Binding an ETS domain-containing protein with a helical minibinder

Let's begin with the surface the binder covers. Our target, an ETS domain-containing protein, presents a largely hydrophobic patch of tryptophan, leucine, methionine and valine. Beside it run loops that offer backbone groups for hydrogen bonding, a proline ring and a negatively charged aspartate.

Here is the target, possibly a single domain of the protein: NGPIQLWQFLLDLLMNPNYCHVIAWTGDGWEFKLINPDKVAELWGRQKCKPKMNYEKLSRGLRYYYDKKIIIKTAGKRYVYRFICDMKQLVMSDSPSEL

And here is the starting binder, 81 residues long: HEKEIKIRELKIKIRNVIQKMRAMLLSIFKTKFRIQEAAEDGDEEQAEYLKSMLKTQRKEMLQYMEEDEELEAELAEVEAQ

Computed backbone of the complex, before any changes:
């Protein structure tokens, strides 16, 4: 009942070292790679109670973020994305976010 | 040689501050959720404590963001030499 958004879920996975074989920072700022995109989609599906979740659907959610200036895709690199959101706005928002 | 060392040192500092920012962002989200829970439970004392914690977390996050901007500007200046 406090719905987690996809970008928040990805950040939570990135901060958990148990998932470093599934998703990881590339080392360039806020850039990250979905090392195992199918597993990331599976975990996201569990979180949202959507058992038919797959990478195609997850990637569509990521493309939604391009217009919102939250995440962009790194051109020429498969499964590589970058957080570009206004961190000051996110930090100062009163809206709670769930993990 | 000295330029390359400076660039490497700046990149390490930037990596470290970004890691702190990423951890703090997650902590801020958790605190916001806990504030909502405390308010729903009517626990005013807990809610005020968490709001104070959030204020401190926001201040620290903004300081990290400023540090990152300064370091990245310095790196860009060194790389342009």
């Amino acid at each position: 009942n406090g719905p987690i958004q996809l970008w928040q879920f990805l950040l939570d996975l990135l901060m958990n070292p148990n998932y470093c074989h599934v998703i990881a920072w590339t080392g360039d700022g806020w850039e990250f790679k979905l090392i195992n995109p199918d597993k990331v989609a599976e975990l996201w599906g569990r979180q949202k109670c959507k058992p038919k979740m797959n990478y195609e659907k997850l990637s569509r959610g990521l493309r939604y973020y391009y217009d919102k200036k939250i995440i962009i895709k790194t051109a020429g690199k498969r499964y590589v994305y970058r957080f570009i959101c206004d961190m000051k706005q996110l930090v100062m928002s009163d809206s709670p976010s769930e993990l | 040689h000295e330029k390359e060392i400076k660039i490497r040192e700046l990149k390490i500092k930037i990596r470290n501050v970004i890691q702190k920012m990423r951890a703090m962002l997650l902590s801020i989200f958790k605190t916001k959720f806990r504030i909502q829970e405390a308010a729903e439970d009517g626990d005013e004392e807990q809610a005020e404590y968490l709001k104070s914690m959030l204020k401190t977390q926001r201040k620290e996050m903004l300081q990290y963001m400023e540090e990152d901007e300064e370091l990245e500007a310095e790196l860009a200046e060194v790389e342009a030499q």

Every structure and binding outcome here is computed, with no affinity measurements behind it.

On the binder's first helix, Ile18, Met21 and Arg22 gather around target Trp30, Leu25 rests on target Leu11 and Met87, and Phe29 meets target Trp7. Binder Lys32, together with Arg58 from the second helix, hydrogen-bonds to the target backbone around Ser93. We compare each design with the best so far, the reference, beginning with this sequence.

Design 1. The I18Q + F33L variant's predicted affinity sinks below that of the reference. Binder Ile18 lies against target Gly29 and Trp30, while Phe33 only grazes target Pro96. A polar glutamine may suit the tryptophan less well, but the variant cannot be placed reliably on the target, and either mutation could be responsible.

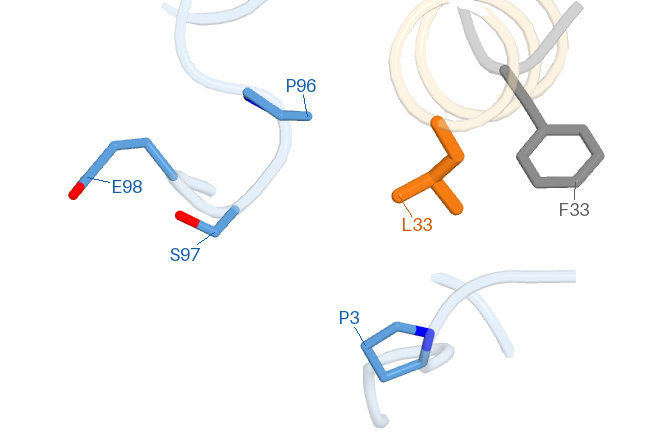
F33L near target Pro3, Pro96 and Ser97, with the old side chain gray, the new one orange and target residues blue. Each close-up shows one of several predicted models, with close polar atoms joined by dashes; some don't hold up in repeat predictions, and the text doesn't count them.

Design 2. The R22K + F33Y variant is predicted to bind more strongly than the reference. Lysine does what arginine does here, touching target Met15, Trp25 and Trp30 and hydrogen-bonding to the Gly29 backbone. Tyrosine settles onto target Pro96, which phenylalanine scarcely reaches. Aromatic rings pair well with proline, a plausible source of the gain, though we cannot separate the mutations. Both go forward into the new reference.

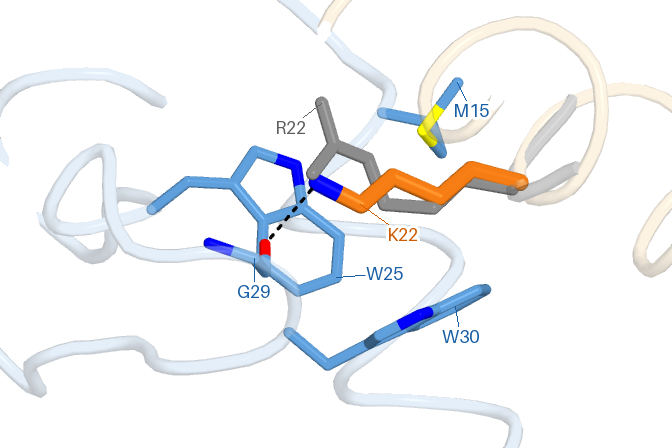
R22K among target Met15, Trp25, Gly29 and Trp30.

Design 3. We enter L25G + Y33L, and predicted affinity is much worse, with no dependable binding arrangement. In the reference, binder Leu25 nestles among target Leu11, Met87 and Leu90. Glycine has no side chain to fill that space and tends to loosen helices. The ring facing target Pro96 is gone too.

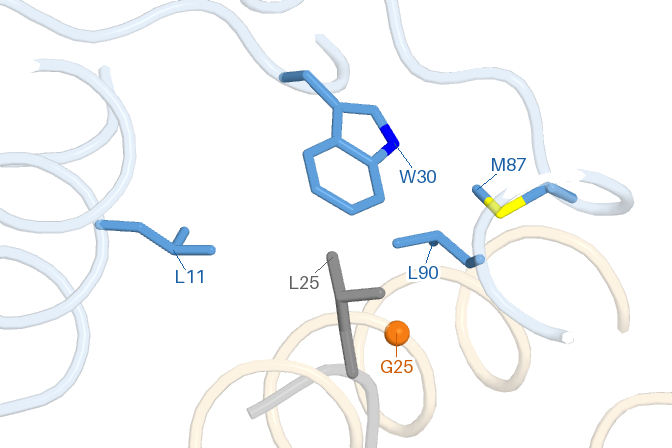
L25G beside target Leu11, Trp30, Met87 and Leu90.

Design 4. Put simply, F29D + Q36V is predicted to make this binder stick less tightly. Binder Phe29 touches target Gln8 and Pro96, and binder Gln36 shares that proline. Burying an aspartate's charge here may be costly, although the modelled complex is too uncertain to show the new contacts.

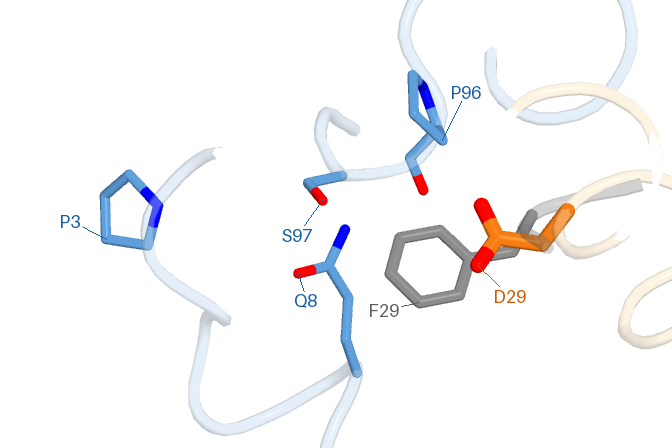
F29D near target Pro3, Gln8 and Pro96.

Design 5. Note that I18Y + R58L is expected to weaken the complex greatly. Binder Arg58 hydrogen-bonds to the backbone of target Val91, Met92 and Ser93 and forms a salt bridge with Asp94. Leucine can do neither, and tyrosine may crowd target Trp30, where binder Ile18 sits. With no trustworthy structure, both explanations stay open.

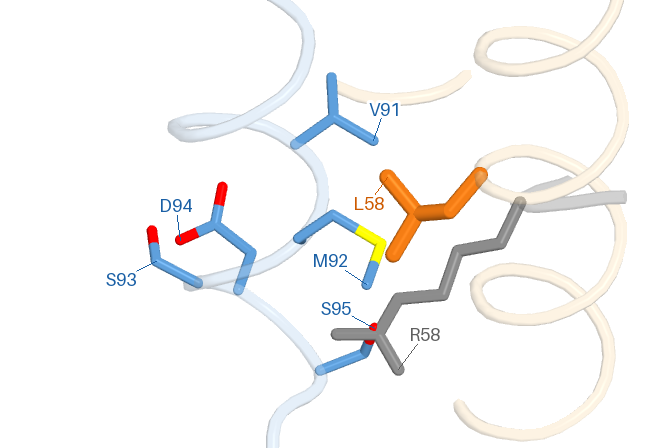
R58L facing the target stretch from Val91 to Ser95.

Design 6. With K22R + Y33I, modelled affinity falls below that of the reference. Arginine keeps target Trp25, Trp30 and the Gly29 hydrogen bond but loses Met15, while isoleucine only brushes target Pro96. Thinner packing could explain the drop. Remember, though, that arginine reaches that methionine in the starting binder, so it is capable of the contact.

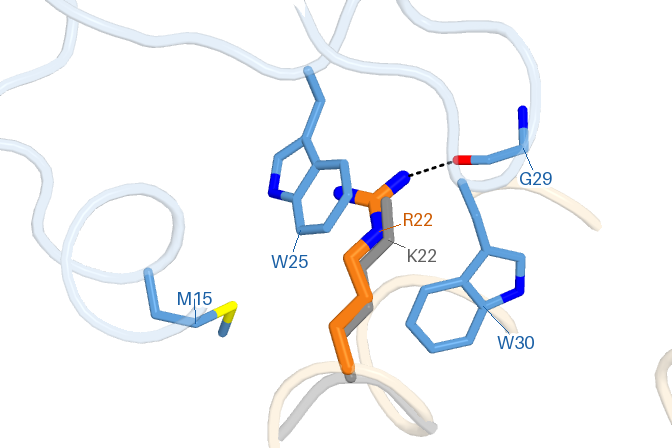
K22R with target Met15, Trp25, Gly29 and Trp30.

Design 7. K32R + M65D is expected to bind on par with the reference. Arginine preserves lysine's backbone hydrogen bonds to target Leu90 and Ser93, adds Ser95 and gives up Pro96. Aspartate retains methionine's contact with target Met87 but not Lys88. Neighboring contacts shift both ways, and the trades seem to cancel. A tie leaves the reference in place.

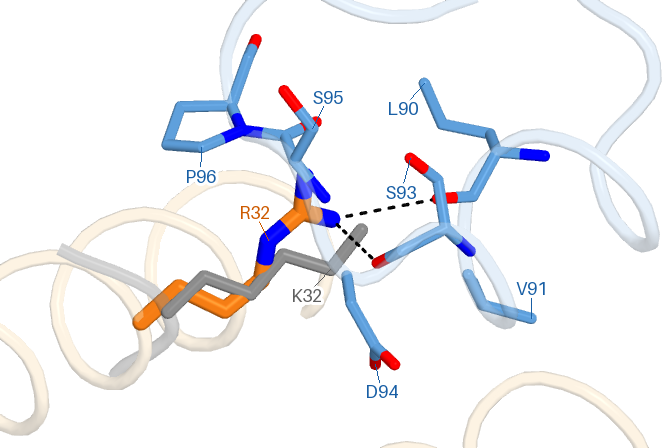
K32R alongside target Leu90, Ser93, Ser95 and Pro96.

Design 8. For K22W + Y33I, computed affinity drops steeply, and no convincing complex emerges. We have seen this isoleucine, with arginine at binder position 22, in a design that suffers less. That points to tryptophan for the extra damage: presumably its rigid, uncharged ring cannot replace a slender lysine among target Met15, Trp25 and Trp30.

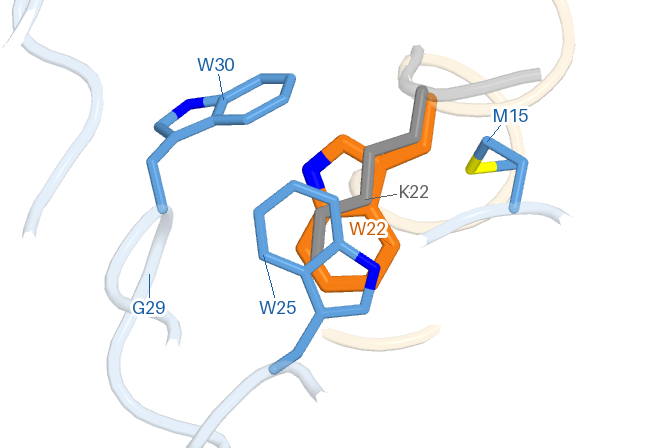
K22W amid target Met15, Trp25, Gly29 and Trp30.

Design 9. In short, M21Q + M65F is predicted to leave the binder sticking much as before. Glutamine takes over methionine's contact with target Trp30. Phenylalanine keeps target Met87 and Lys88 and also reaches Val91. Both positions appear to have some latitude, but the added contact brings no net benefit.

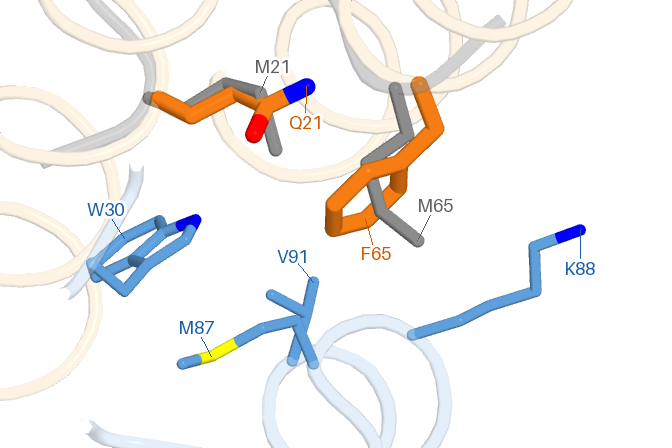
M65F and M21Q with target Trp30, Met87, Lys88 and Val91.

Design 10. F29T + L62Q is expected to leave the complex about as stable as it is. Threonine holds on to target Gln8, while binder positions 29 and 36 both lose target Pro96. Binder Leu62 only skims target Lys88, and glutamine finds no lasting partner. Apparently position 29 can do without an aromatic ring.

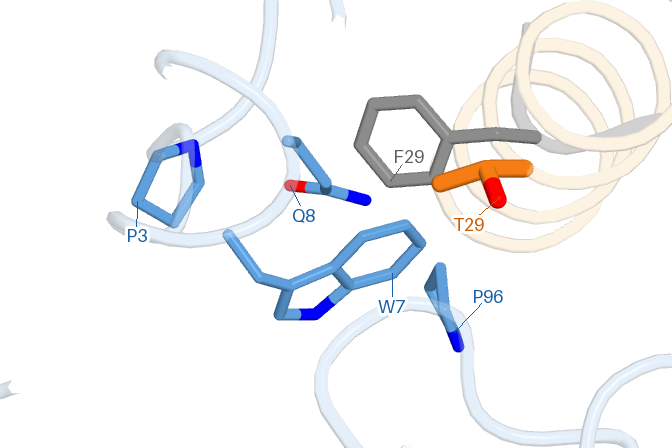
F29T near target Pro3, Trp7, Gln8 and Pro96.

Design 11. The predicted affinity of L25A + F29Y drops below that of the reference. Alanine gives up leucine's packing and merely grazes target Trp30 and Leu90. Tyrosine trades target Gln8 and Pro96 for Trp7, Leu90 and Leu99. Binder Met21 and Ile28 also lose contacts, and gains elsewhere, including a salt bridge from binder Lys30 to target Asp12, do not compensate. An underfilled position 25 is a reasonable suspect.

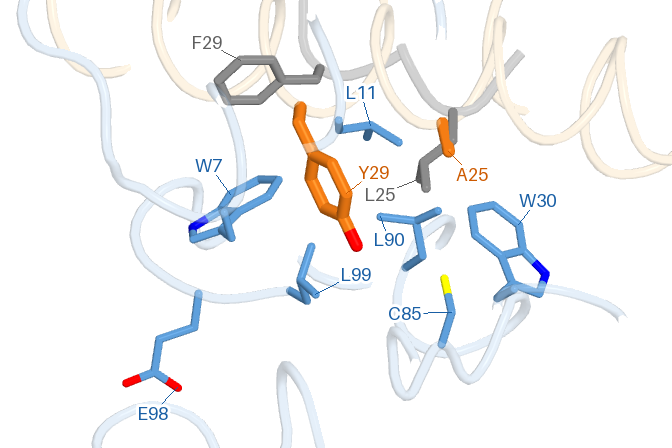
F29Y and L25A with target Trp7, Leu11, Trp30, Leu90 and Leu99.

Design 12. K22F + K32I is predicted to bind far more weakly than the reference. These binder lysines hydrogen-bond to separate parts of the target backbone, one at Gly29 and the other at Leu90 and Ser93. Neither new side chain can donate a hydrogen bond, which may be why the variant finds no well-defined position.

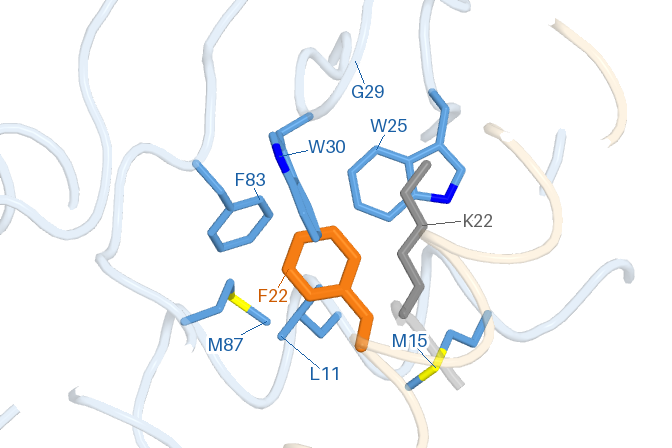
K22F surrounded by target Met15, Trp25, Gly29 and Trp30.

Design 13. We enter L25V + Y33N, and predicted affinity is roughly maintained. Valine keeps target Leu11 and exchanges Met87 and Leu90 for Trp7, so a somewhat smaller hydrophobic residue seems adequate. Asparagine hardly touches the target, and binder positions 33 and 36 both let go of target Pro96. That cautions us against treating the tyrosine as essential.

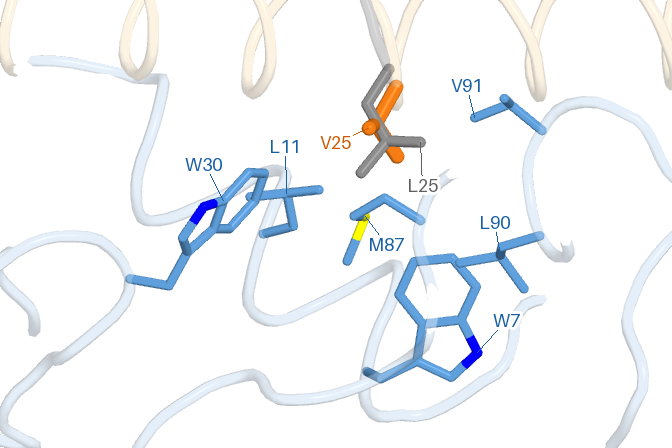
L25V beside target Trp7, Leu11, Met87 and Leu90.

Design 14. Put simply, M53K + R58K is predicted to hold the target about as tightly as before. Binder position 53 has no persistent target contact with either residue. Binder Lys58 keeps the salt bridge to target Asp94 and the backbone bonds to Val91 and Ser93, though it loses Met92. A long, positive hydrogen-bond donor seems sufficient. Design 2 remains the reference.

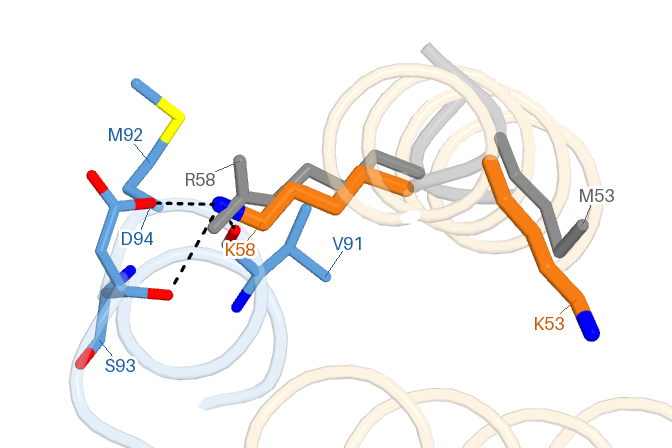
R58K and M53K, shown with target Val91, Met92, Ser93 and Asp94.

Design 15. Note that I18T + F29I is expected to strengthen the complex greatly. Threonine keeps the contact with target Trp30, while binder Ile29 lies against target Trp7 and Gln8 instead of Gln8 and Pro96. Binder Lys30 gains a salt bridge to target Asp12, and binder Lys32 a further hydrogen bond to target Ser93, although binder Gln36 leaves the proline. Smaller, branched side chains may let the helix seat better, but the credit belongs to the pair. This becomes the reference.

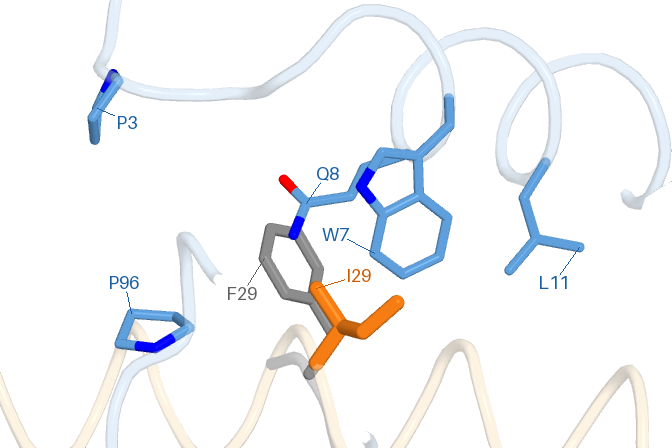
F29I near target Trp7, Gln8, Leu11 and Pro96.

Design 16. The L25Y + M65E variant's computed affinity sinks far below that of the new reference, and its placement is unresolved. Binder Leu25 now fits among target Leu11, Trp30 and Met87, where tyrosine may be too large. Glutamate replaces methionine against target Met87 and Lys88, but aspartate is tolerated there in design 7, so suspicion falls mainly on the tyrosine.

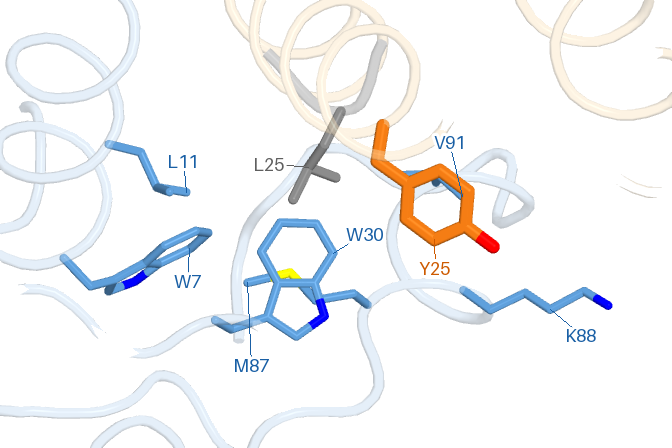
L25Y among target Trp7, Leu11, Trp30 and Met87.

Design 17. K22E + L62S is expected to show much weaker binding than the reference, and it yields no reliable complex. Glutamate brings negative charge to target Trp25 and Trp30 and cannot donate lysine's hydrogen bond to target Gly29. Serine removes the leucine resting on target Lys88. Since binder position 62 accepts a polar residue in design 10, the charge reversal is the likelier cause.

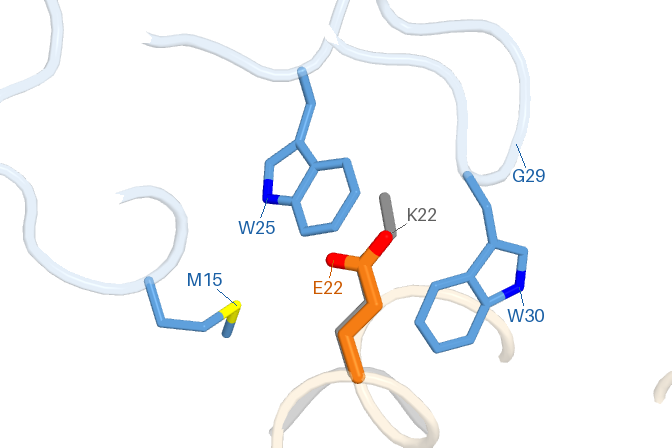
K22E, overlaid on the earlier design's pose, with target Met15, Trp25, Gly29 and Trp30.

Design 18. For Q36V + M61Y, computed affinity worsens. Locally, little explains it: valine meets target Pro96 more fully than glutamine does, and tyrosine keeps methionine's contact with target Val91. Elsewhere, however, binder Thr18, Ile29 and Tyr33 lose contacts with target Trp30, Gln8 and the Pro3 backbone, respectively. Perhaps the bulkier ring nudges the binder out of position.

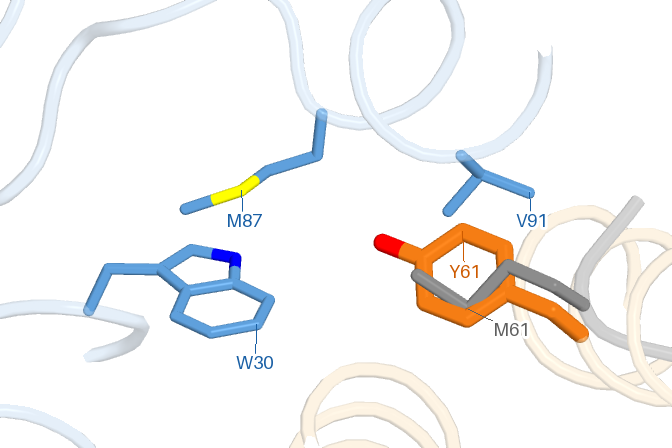
M61Y beside target Trp30, Met87 and Val91.

Design 19. In plain terms, A23S + L62F is predicted to leave the binder's grip about the same. Serine, like alanine, only brushes target Met15. Phenylalanine extends leucine's contact with target Lys88 to Val91 and Met92, but binder Lys32 loses its extra hydrogen bond to target Ser93, possibly offsetting that packing. Neither mutation is kept.

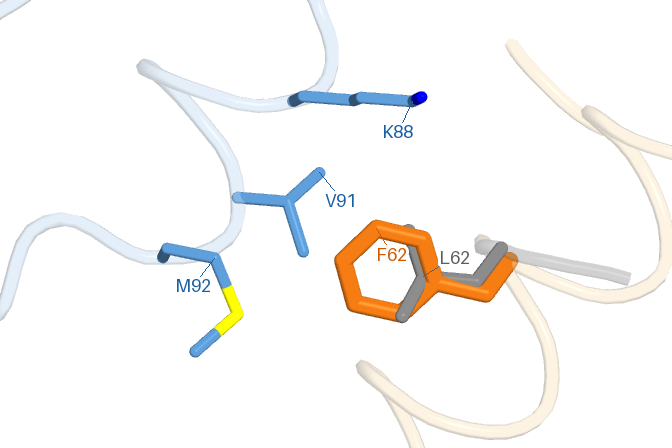
L62F against target Lys88, Val91 and Met92.

The best design overall is therefore design 15, carrying I18T + R22K + F29I + F33Y and predicted to bind far better than the starting binder.

Its sequence is: HEKEIKIRELKIKIRNVTQKMKAMLLSIIKTKYRIQEAAEDGDEEQAEYLKSMLKTQRKEMLQYMEEDEELEAELAEVEAQ

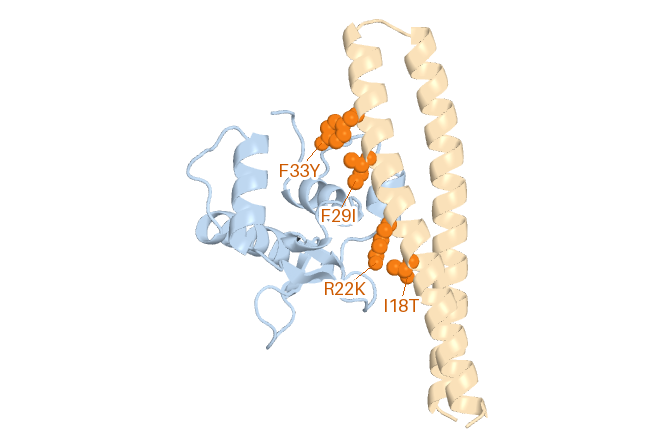
The whole final complex, with the target pale blue, the binder pale orange and side chains that differ from the start as orange spheres.

So what does this target want? At the center, the predictions favor a medium-sized aliphatic residue at binder position 25, leucine or valine, against target Leu11. They favor isoleucine at 29, against target Trp7 and Gln8, in combination with threonine at 18, against target Trp30. Around these they favor long, positive side chains: lysine at 22 for the target's tryptophans and Gly29 backbone, and lysine or arginine at 32 and 58 for the target stretch from Leu90 to Asp94. Binder Lys30 pairs with target Asp12, and binder Tyr33 engages target Pro3, Gln8 and Pro96, though it may be replaceable.

Binder positions 21, 23, 53, 62 and 65 look more forgiving, and extra packing at 62 or 65 brings no predicted gain. Bearing in mind that every mutation comes with a partner, the predictions argue against aromatic or acidic residues at 22, very small or bulky ones at 25, aspartate at 29, possibly tyrosine at 61, and hydrophobic replacements for the hydrogen-bond donors at 32 and 58.